Changes at the interface between a nanobody and an acylphosphatase-like domain

Target, acylphosphatase-like domain-containing protein from Lipomycetaceae: MESGVRRIRYEVTGYVQAVGYRRYVEKLAKDIGDITGFACNTVYGSVRGEAQTEFPDALNRFVEGLRVGTEQSKIENVEINNMPALPNETEFTIKKGVF
Starting nanobody: QVQLVESGGGLVQAGGSLRLSCAASGSTISSYKVGWYRQAPGKQRELVAVINTLGKVHYADSVEGRSTISSDNAKNTVYLQLSSLKPEDTAVYYCNARRGPGANSDGPGVYWGQGTQVTVSS

Predicted structure:
Amino acid sequence: MESGVRRIRYEVTGYVQAVGYRRYVEKLAKDIGDITGFACNTVYGSVRGEAQTEFPDALNRFVEGLRVGTEQSKIENVEINNMPALPNETEFTIKKGVF
Amino acid sequence: QVQLVESGGGLVQAGGSLRLSCAASGSTISSYKVGWYRQAPGKQRELVAVINTLGKVHYADSVEGRSTISSDNAKNTVYLQLSSLKPEDTAVYYCNARRGPGANSDGPGVYWGQGTQVTVSS
Repeated sequence: MESGVRRIRYEVTGYVQAVGYRRYVEKLAKDIGDITGFACNTVYGSVRGEAQTEFPDALNRFVEGLRVGTEQSKIENVEINNMPALPNETEFTIKKGVF
Repeated sequence: QVQLVESGGGLVQAGGSLRLSCAASGSTISSYKVGWYRQAPGKQRELVAVINTLGKVHYADSVEGRSTISSDNAKNTVYLQLSSLKPEDTAVYYCNARRGPGANSDGPGVYWGQGTQVTVSS
């Protein structure tokens, strides 16, 4: 595993399902650039995912953006935890369904 | 597909400088995100510096302030300039290239050079 690549897991609670939030997160990651990972809905009403990059400022902007959301969403909390990086992730995706 | 050849390594005294080259053929290097990595014996490979397709750069803490990554598109080559070299910088240095936003070190679409040895004597 290379050092110097950061990966986080995140969970966003509040009014965040069925309000365009996962699409917002996907666009956020793609607009920042150099971020891979995913976003998915949970069975608990939250949005969970992971994000990875070599660029610390890109990750900071992503996390800041998680707290903004759409006009229809209400963000109550964003929990962030570090995790081991993945060696072969190529994109940021929305996982369809509920997890 | 792109082929990468590193060069510019060698034996240097502490405090010295080296410029490493990652020469590309088969494709245009500027269409790739390019990273420099190093691996010392018995250690994990670590990121040293990266440059993306927009020219944005990032340096590992261990070399920040004494390294510069740059691209010469006319020569289809990415450089890593290292200065104030220390014995701890002794390693095989590799470049890689890939397209897209990923920070991949493995898998399809990741291209590695053979490596170039840097040895810093005290």

The nanobody's residues are numbered sequentially along the chain shown. It sits against the target's N-terminal loop (Glu2 to Val5), a loop and strand around Asp34 and Thr36, the stretch from Glu54 to Asp57, and the loop at Pro87 and Asn88. Much of this surface is acidic, with Phe55 as a greasy patch in its midst. At the start, the binder's Lys33 in CDR1 forms salt bridges with the target's Asp34 and Glu54, CDR2 covers Phe55, and CDR3 reaches the N-terminal loop and Asn88.

Structures and binding effects alike were computed with a model, not measured. Each mutant was built on the best design so far and replaced it only if predicted to bind better; otherwise all its changes were dropped.

1. The first mutant combined K33R, T53I, N104I and P108R. Lys33 made the two salt bridges just described, and Asn104 in CDR3 lay against the target's Asn88. Thr53 in CDR2 and Pro108 in CDR3 had no steady contact. Predicted binding was greatly reduced, and the model could not place the mutant with confidence. K33R keeps the positive charge, so charge alone doesn't explain the result.

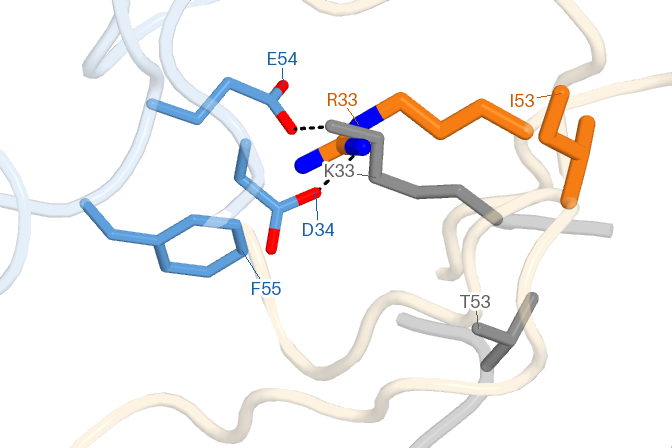
K33R and T53I near the target's Asp34, Glu54 and Phe55, with old side chains gray, new ones orange and the target's residues blue. Here and below, any dashes link polar atoms that lie close in one sampled model; the discussion ignores those that don't recur across predictions.

2. The next mutant carried N52H in CDR2 and G102N, A103H and N104R in CDR3. Asn52 hydrogen-bonded to the target's Asp34 and touched Phe55, Gly102 only grazed the target, Ala103 packed against Val5 and Glu54, and Asn104 met Asn88. The mutant was predicted to bind much more weakly, without a reliable pose. Three bulkier residues in a row may have crowded CDR3.

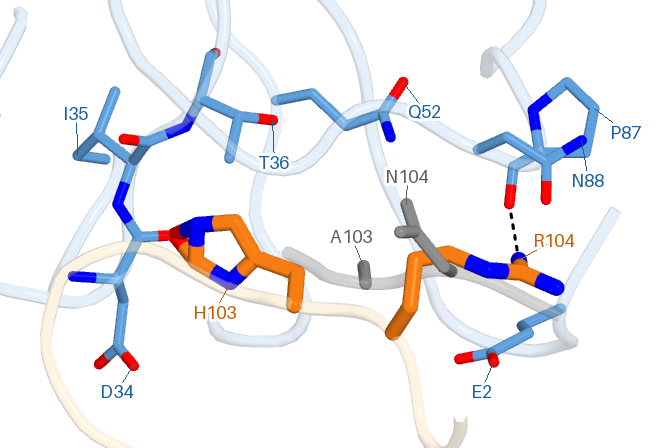
A103H and N104R, with target residues including Glu2, Pro87 and Asn88.

3. P101N and N104W both fell in CDR3. Pro101 packed on the target's Asp34 and Thr36, while Asn104 again met Asn88. Predicted binding was again much reduced, and no trustworthy placement emerged. The changes swapped a nonpolar residue for a polar one and a polar residue for a large aromatic one; which did the harm can't be told.

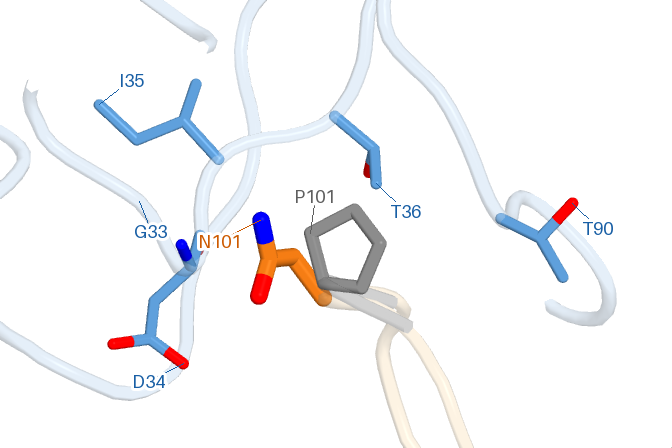
P101N, with target residues including Asp34 and Thr36.

4. V57T in CDR2 was paired with S105L in CDR3. Val57 made only light contact with the target's Phe55. Ser105 hydrogen-bonded to Glu2 and, backbone to backbone, to Pro87. This mutant, too, was predicted to bind far more weakly, its pose uncertain. Leucine cannot replace the serine side chain's hydrogen bond, a possible part of the cause.

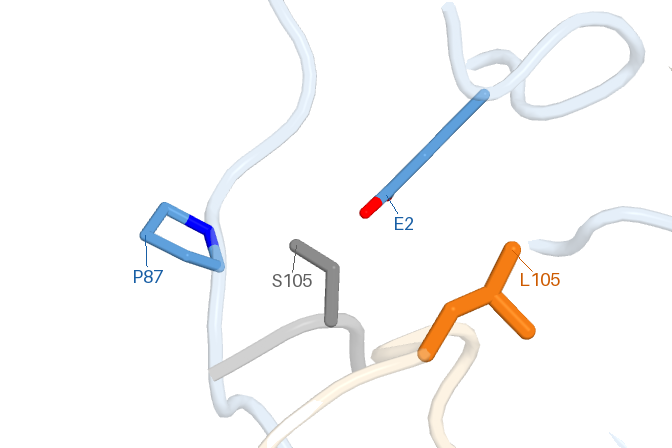
S105L, with the target's Glu2 and Pro87.

5. The same two changes, V57T and S105L, now came with K56R and H58N in CDR2. Lys56 packed on the target's Phe55 and formed a salt bridge with Asp57; His58 lay on Phe55 and Pro56. Predicted binding was improved, and all four changes were carried forward. Arg56 kept the salt bridge and added a hydrogen bond to the backbone of Ile32, despite lying close to the like-charged Arg61. Asn58 gained one to the backbone of Glu54, and Leu105 packed on Glu2. Since V57T and S105L had failed without them, K56R and H58N together made the difference here, probably through these added polar contacts.

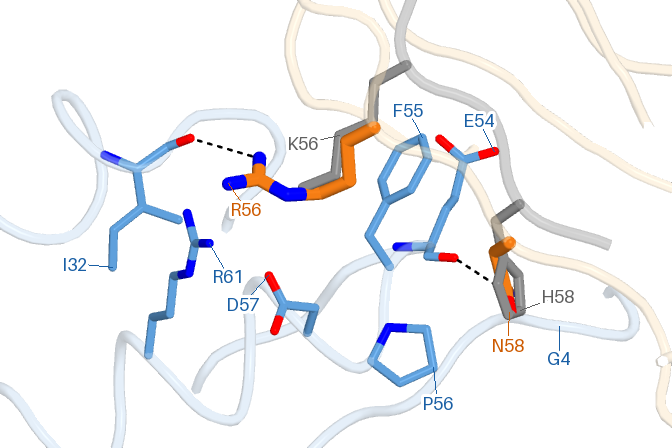
K56R and H58N, with target residues including Ile32, Glu54, Phe55 and Asp57.

6. I51Y and N52L in CDR2 were joined by G102R and L105I in CDR3. Ile51 and Gly102 touched the target only lightly, Asn52 held its hydrogen bond to Asp34, and Leu105 packed on Glu2. The outcome was a large predicted loss of binding, with no dependable pose. Leucine at 52 cannot make the hydrogen bond to Asp34, which probably contributed.

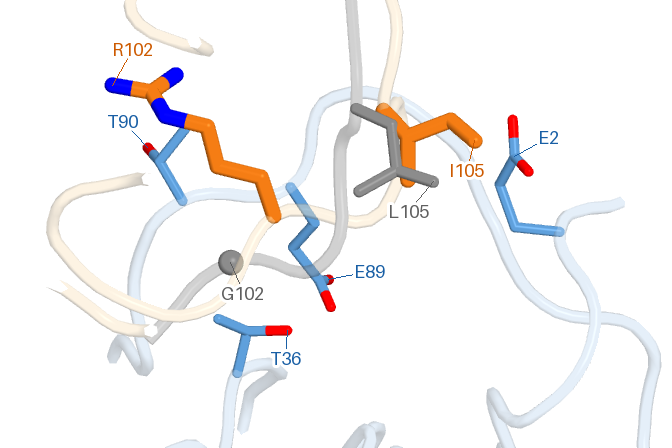
G102R and L105I laid onto the earlier design's pose, with the target's Glu2, Thr36, Glu89 and Thr90.

7. This mutant held R56S and T57D in CDR2, and R98G and G102S in CDR3. Arg56 made the contacts gained two mutants earlier, Arg98 formed a salt bridge with the target's Glu54, and Thr57 and Gly102 were marginal. It was predicted to bind far more weakly, in no settled position. Two positive charges facing target acids were removed and a negative one added, a likely reason on so acidic a surface.

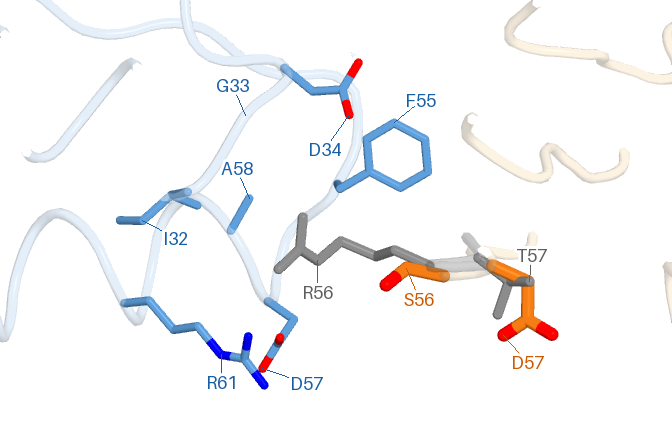
R56S and T57D laid onto the earlier design's pose, with target residues including Asp34, Phe55 and Asp57.

8. P101I and L105F changed two CDR3 residues. Pro101 packed on the target's Asp34 and Thr36, and Leu105 on Glu2. The mutant was predicted to bind more tightly, and became the best design so far. Ile101 kept the same two neighbors, while Phe105 moved onto Met1, Ser3 and Val5. The framework's Tyr37 and Gln44 also gained contact with Met1. The larger aromatic ring probably suits this partly greasy loop, though the two changes were not tested apart.

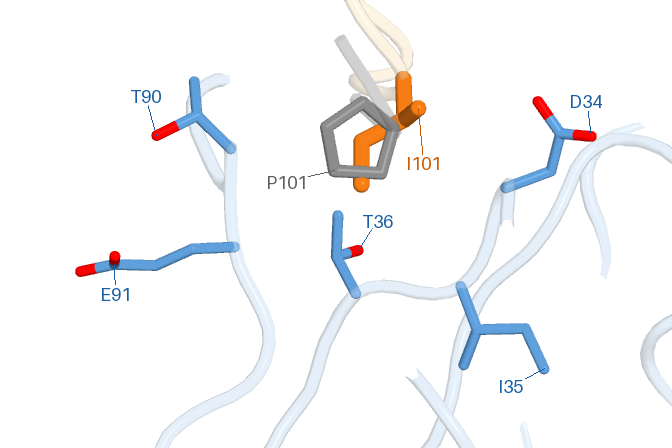
P101I, with target residues including Asp34 and Thr36.

9. N52G removed the CDR2 side chain that bonded to the target's Asp34, and I101V trimmed the CDR3 residue packed on Asp34 and Thr36. Predicted binding was greatly reduced. The binder shifted: Val101 now met the target's Thr36, Gln52 and Thr53 and made new backbone hydrogen bonds, while Gln44 lost Met1. Glycine has no side chain to hold Asp34, which may have helped the binder slip.

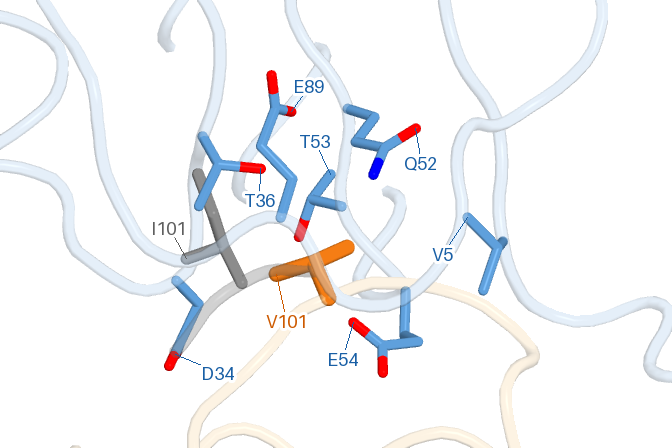
I101V, the old binder laid onto the new pose, with target residues including Thr36, Gln52 and Thr53.

10. T57M altered the CDR2 residue grazing the target's Phe55, and N104M the CDR3 asparagine that now hydrogen-bonded to the backbone of Asn88. The mutant was predicted to bind much more weakly, and its placement was unclear. Methionine is a poor substitute for asparagine's polar side chain, a plausible reason.

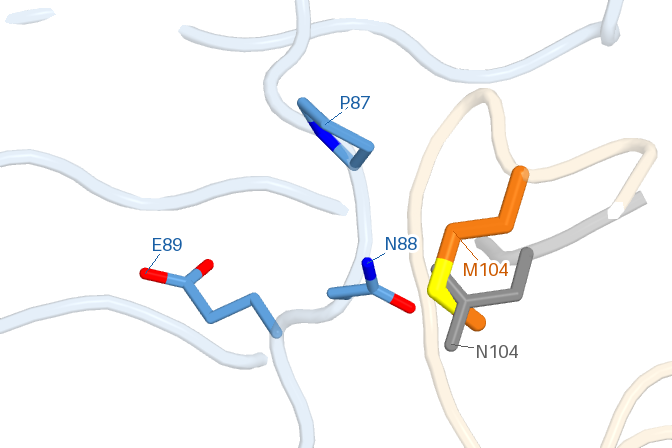
N104M, with the target's Pro87, Asn88 and Glu89.

11. R56H in CDR2 came with R98N, I101L and G102R in CDR3. By now Arg56 bonded to the backbone of the target's Ile32 and Gly33 and formed salt bridges with Asp34 and Asp57. Arg98 was bridged to Glu54, Ile101 packed on Asp34 and Thr36, and Gly102 was peripheral. A large drop in predicted binding followed, with no clear pose. Losing the full positive charge of Arg98, and probably most of that at 56, is the likeliest reason.

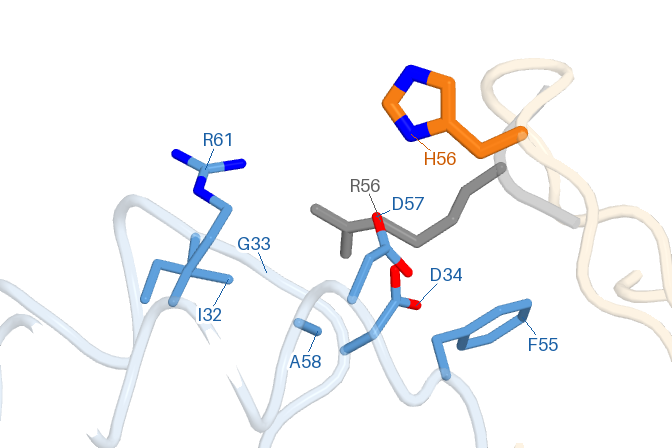
R56H laid onto the earlier design's pose, with target residues including Asp34, Phe55 and Asp57.

12. N52M and R98Y struck two polar contacts: Asn52's hydrogen bond to the target's Asp34 and Arg98's salt bridge with Glu54. Predicted binding was much reduced, and the model settled on no firm placement. Neither new side chain carries a charge, and methionine is a poor hydrogen-bonding partner, so both acids probably lost their partners.

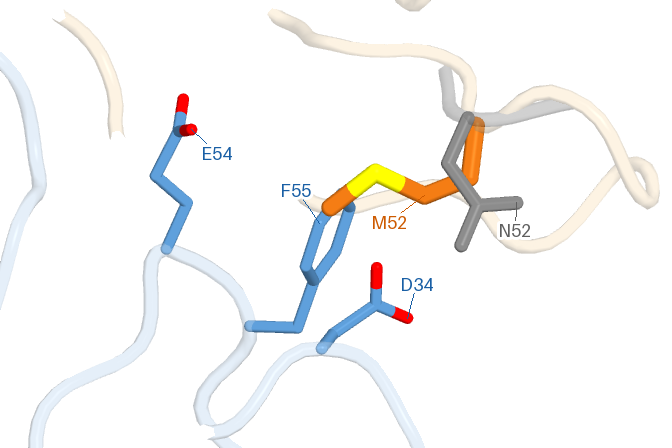
N52M laid onto the earlier design's pose, with the target's Asp34, Glu54 and Phe55.

13. V50P, R56H and T57D in CDR2 were combined with G102K in CDR3. Val50 packed on the target's Phe55, Arg56 held its bonds and salt bridges, and Thr57 and Gly102 made slight contact. The mutant was predicted to bind far more weakly, without a convincing pose. Weakening the charge at 56 while adding an acid at 57 probably suited the acidic surface poorly.

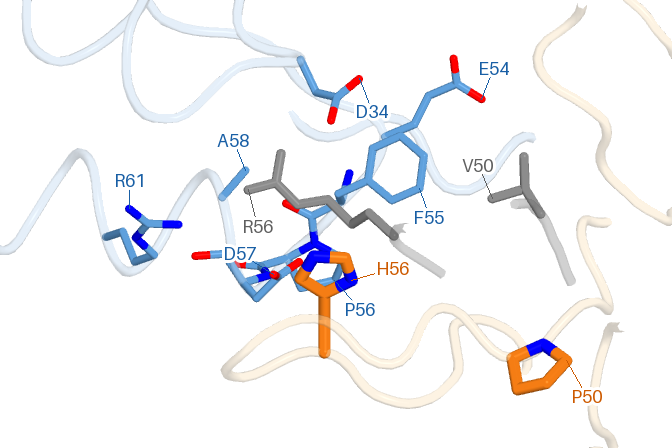
R56H and V50P laid onto the earlier design's pose, with target residues including Asp34, Phe55 and Asp57.

14. N52Y and T57S fell in CDR2, G102A and N104S in CDR3. Asn52 was bonded to the target's Asp34 and Asn104 to the backbone of Asn88; the other two were marginal. Binding was again predicted to be far weaker, and the pose was unsure. Tyrosine is much larger than asparagine and may not fit at 52, but the shared result leaves this open.

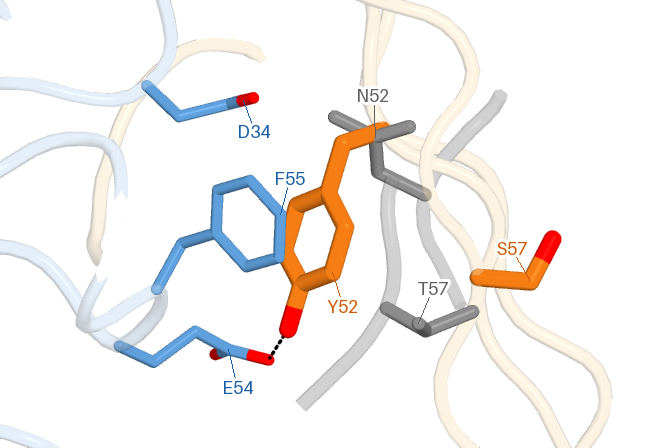
N52Y and T57S, with the target's Asp34, Glu54 and Phe55.

15. G102N and F105W both altered CDR3. Gly102 brushed the target's Glu54 and Glu89, and Phe105 packed on Met1, Ser3 and Val5. Predicted binding fell sharply, with the mutant's position unresolved. Tryptophan is also aromatic, so aromaticity alone is not enough; its extra size may be a problem.

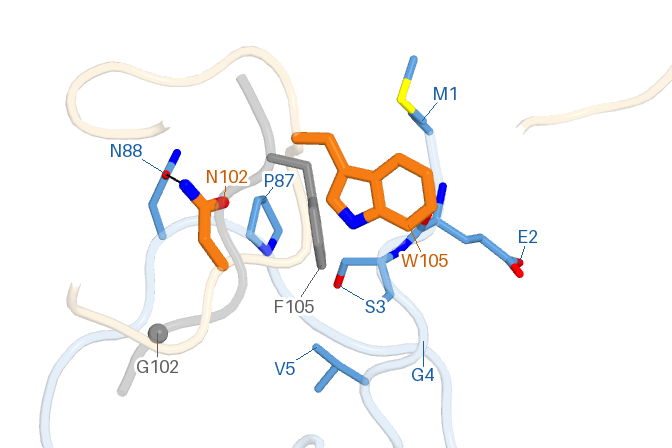
F105W and G102N, with target residues including Met1, Ser3, Val5 and Asn88.

16. T57D and G102A were two small changes at lightly touching positions, the first near the target's Phe55 and the second near Glu54 and Glu89. Even so, the mutant was predicted to bind much more weakly. Asp57 still grazed the target's Phe55, and Ala102 packed on Thr90. The framework lost Gln44's contacts with Met1 and Arg45's backbone hydrogen bond with Glu2. Those losses may contribute, but the contacts don't fully explain so large an effect.

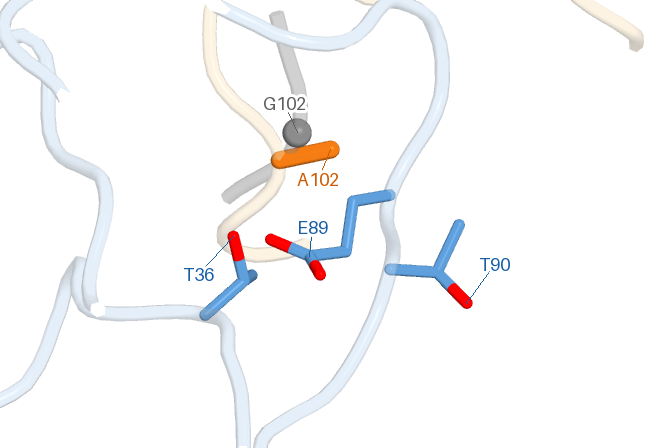
G102A, with the target's Thr36, Glu89 and Thr90.

17. T57E joined I101Y, G102A and N104L. Thr57 and Gly102 were marginal, Ile101 packed on the target's Asp34 and Thr36, and Asn104 was bonded to the backbone of Asn88. Predicted binding was greatly reduced. Tyr101 touched Gly33 and Asp34 but no longer Thr36, and Leu104 turned to Val5. Leucine's inability to keep the hydrogen bond to Asn88 is one likely cost.

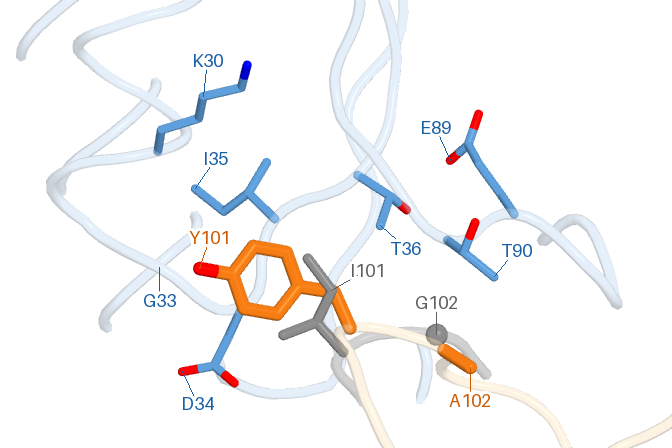
I101Y and G102A, with target residues including Gly33, Asp34 and Thr36.

18. R56E reversed the charge of the CDR2 residue bridged to the target's Asp34 and Asp57, and I101R placed a charge where isoleucine had packed on Asp34 and Thr36. The mutant was predicted to bind far more weakly. Glu56 formed a salt bridge with Arg61 but sat close to the like-charged Asp34 and Asp57. Arg101 gained several contacts, including a bond to Gly33's backbone. Repulsion at 56 probably outweighed these gains.

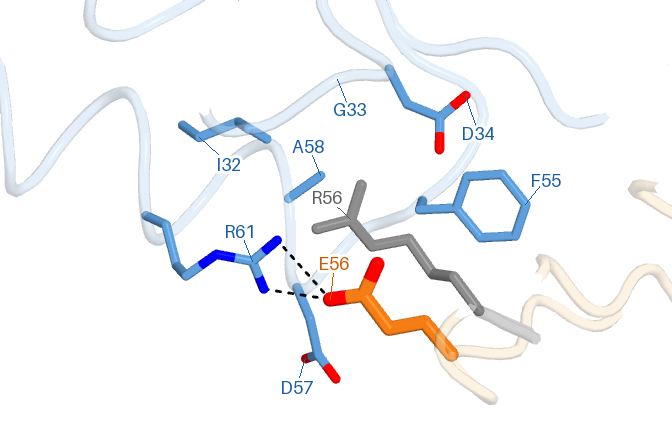
R56E, with target residues including Asp34, Asp57 and Arg61.

19. N52G and N58V in CDR2 were paired with I101M and A103Q in CDR3. Asn52 bonded to the target's Asp34, Asn58 to the backbone of Glu54, Ile101 packed on Asp34 and Thr36, and Ala103 on Val5. Predicted binding dropped heavily, and the binder shifted. Met101 touched more of the target, including Gln52 and Phe55, while Gln103 moved to Ala85. The two CDR2 hydrogen bonds were gone, and greater contact at 101 evidently did not compensate.

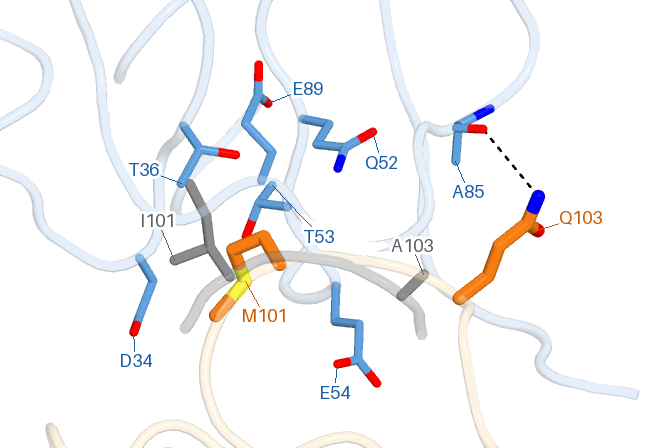
I101M and A103Q, the old binder laid onto the new pose, with target residues including Thr36, Gln52 and Ala85.

The best design overall was the mutant with P101I and L105F, which also carries K56R, V57T and H58N. It is predicted to bind far more tightly than the starting nanobody.

Final design: QVQLVESGGGLVQAGGSLRLSCAASGSTISSYKVGWYRQAPGKQRELVAVINTLGRTNYADSVEGRSTISSDNAKNTVYLQLSSLKPEDTAVYYCNARRGIGANFDGPGVYWGQGTQVTVSS

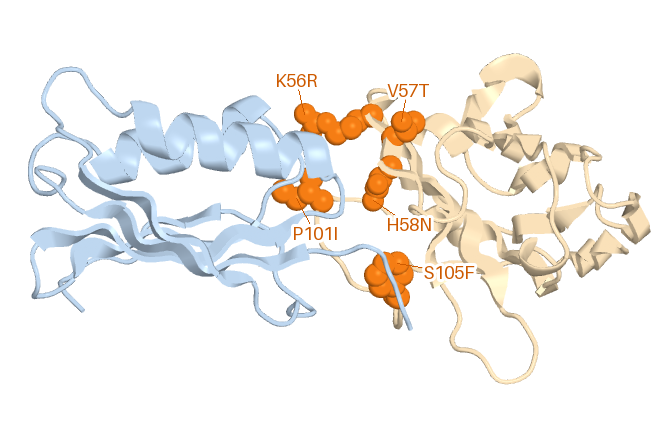
The whole final complex, target pale blue and binder pale orange, with side chains that differ from the start as orange spheres.

What the predictions favor is a binder that answers the target's acids with positive charge and its exposed backbone with polar side chains. Position 56 wants arginine, facing Asp34 and Asp57; serine, histidine and glutamate there all came in weaker mutants. Arg98, opposite Glu54, is best kept, as is Lys33, though the latter was varied only once. Asn52, Asn58 and Asn104 supply hydrogen bonds to Asp34 and to the backbones of Glu54 and Asn88, and no replacement tried in the final design was tolerated.

Two positions want nonpolar bulk of a particular size. Phenylalanine at 105 suits Met1 and Val5, whereas tryptophan accompanied a loss. Isoleucine at 101 fits beside Asp34 and Thr36, whereas valine, leucine, methionine, tyrosine and arginine did not help. Gly102 and Thr57 touch little, yet every change to them in the final design came with weaker predicted binding, so light contact is no license to alter a residue. Acids at 57 look especially unwise.

These lessons keep some doubt, because every mutant carried at least two changes and no residue was judged alone. The clearest comparison is K56R with H58N, which together turned a failing pair of changes into an improvement.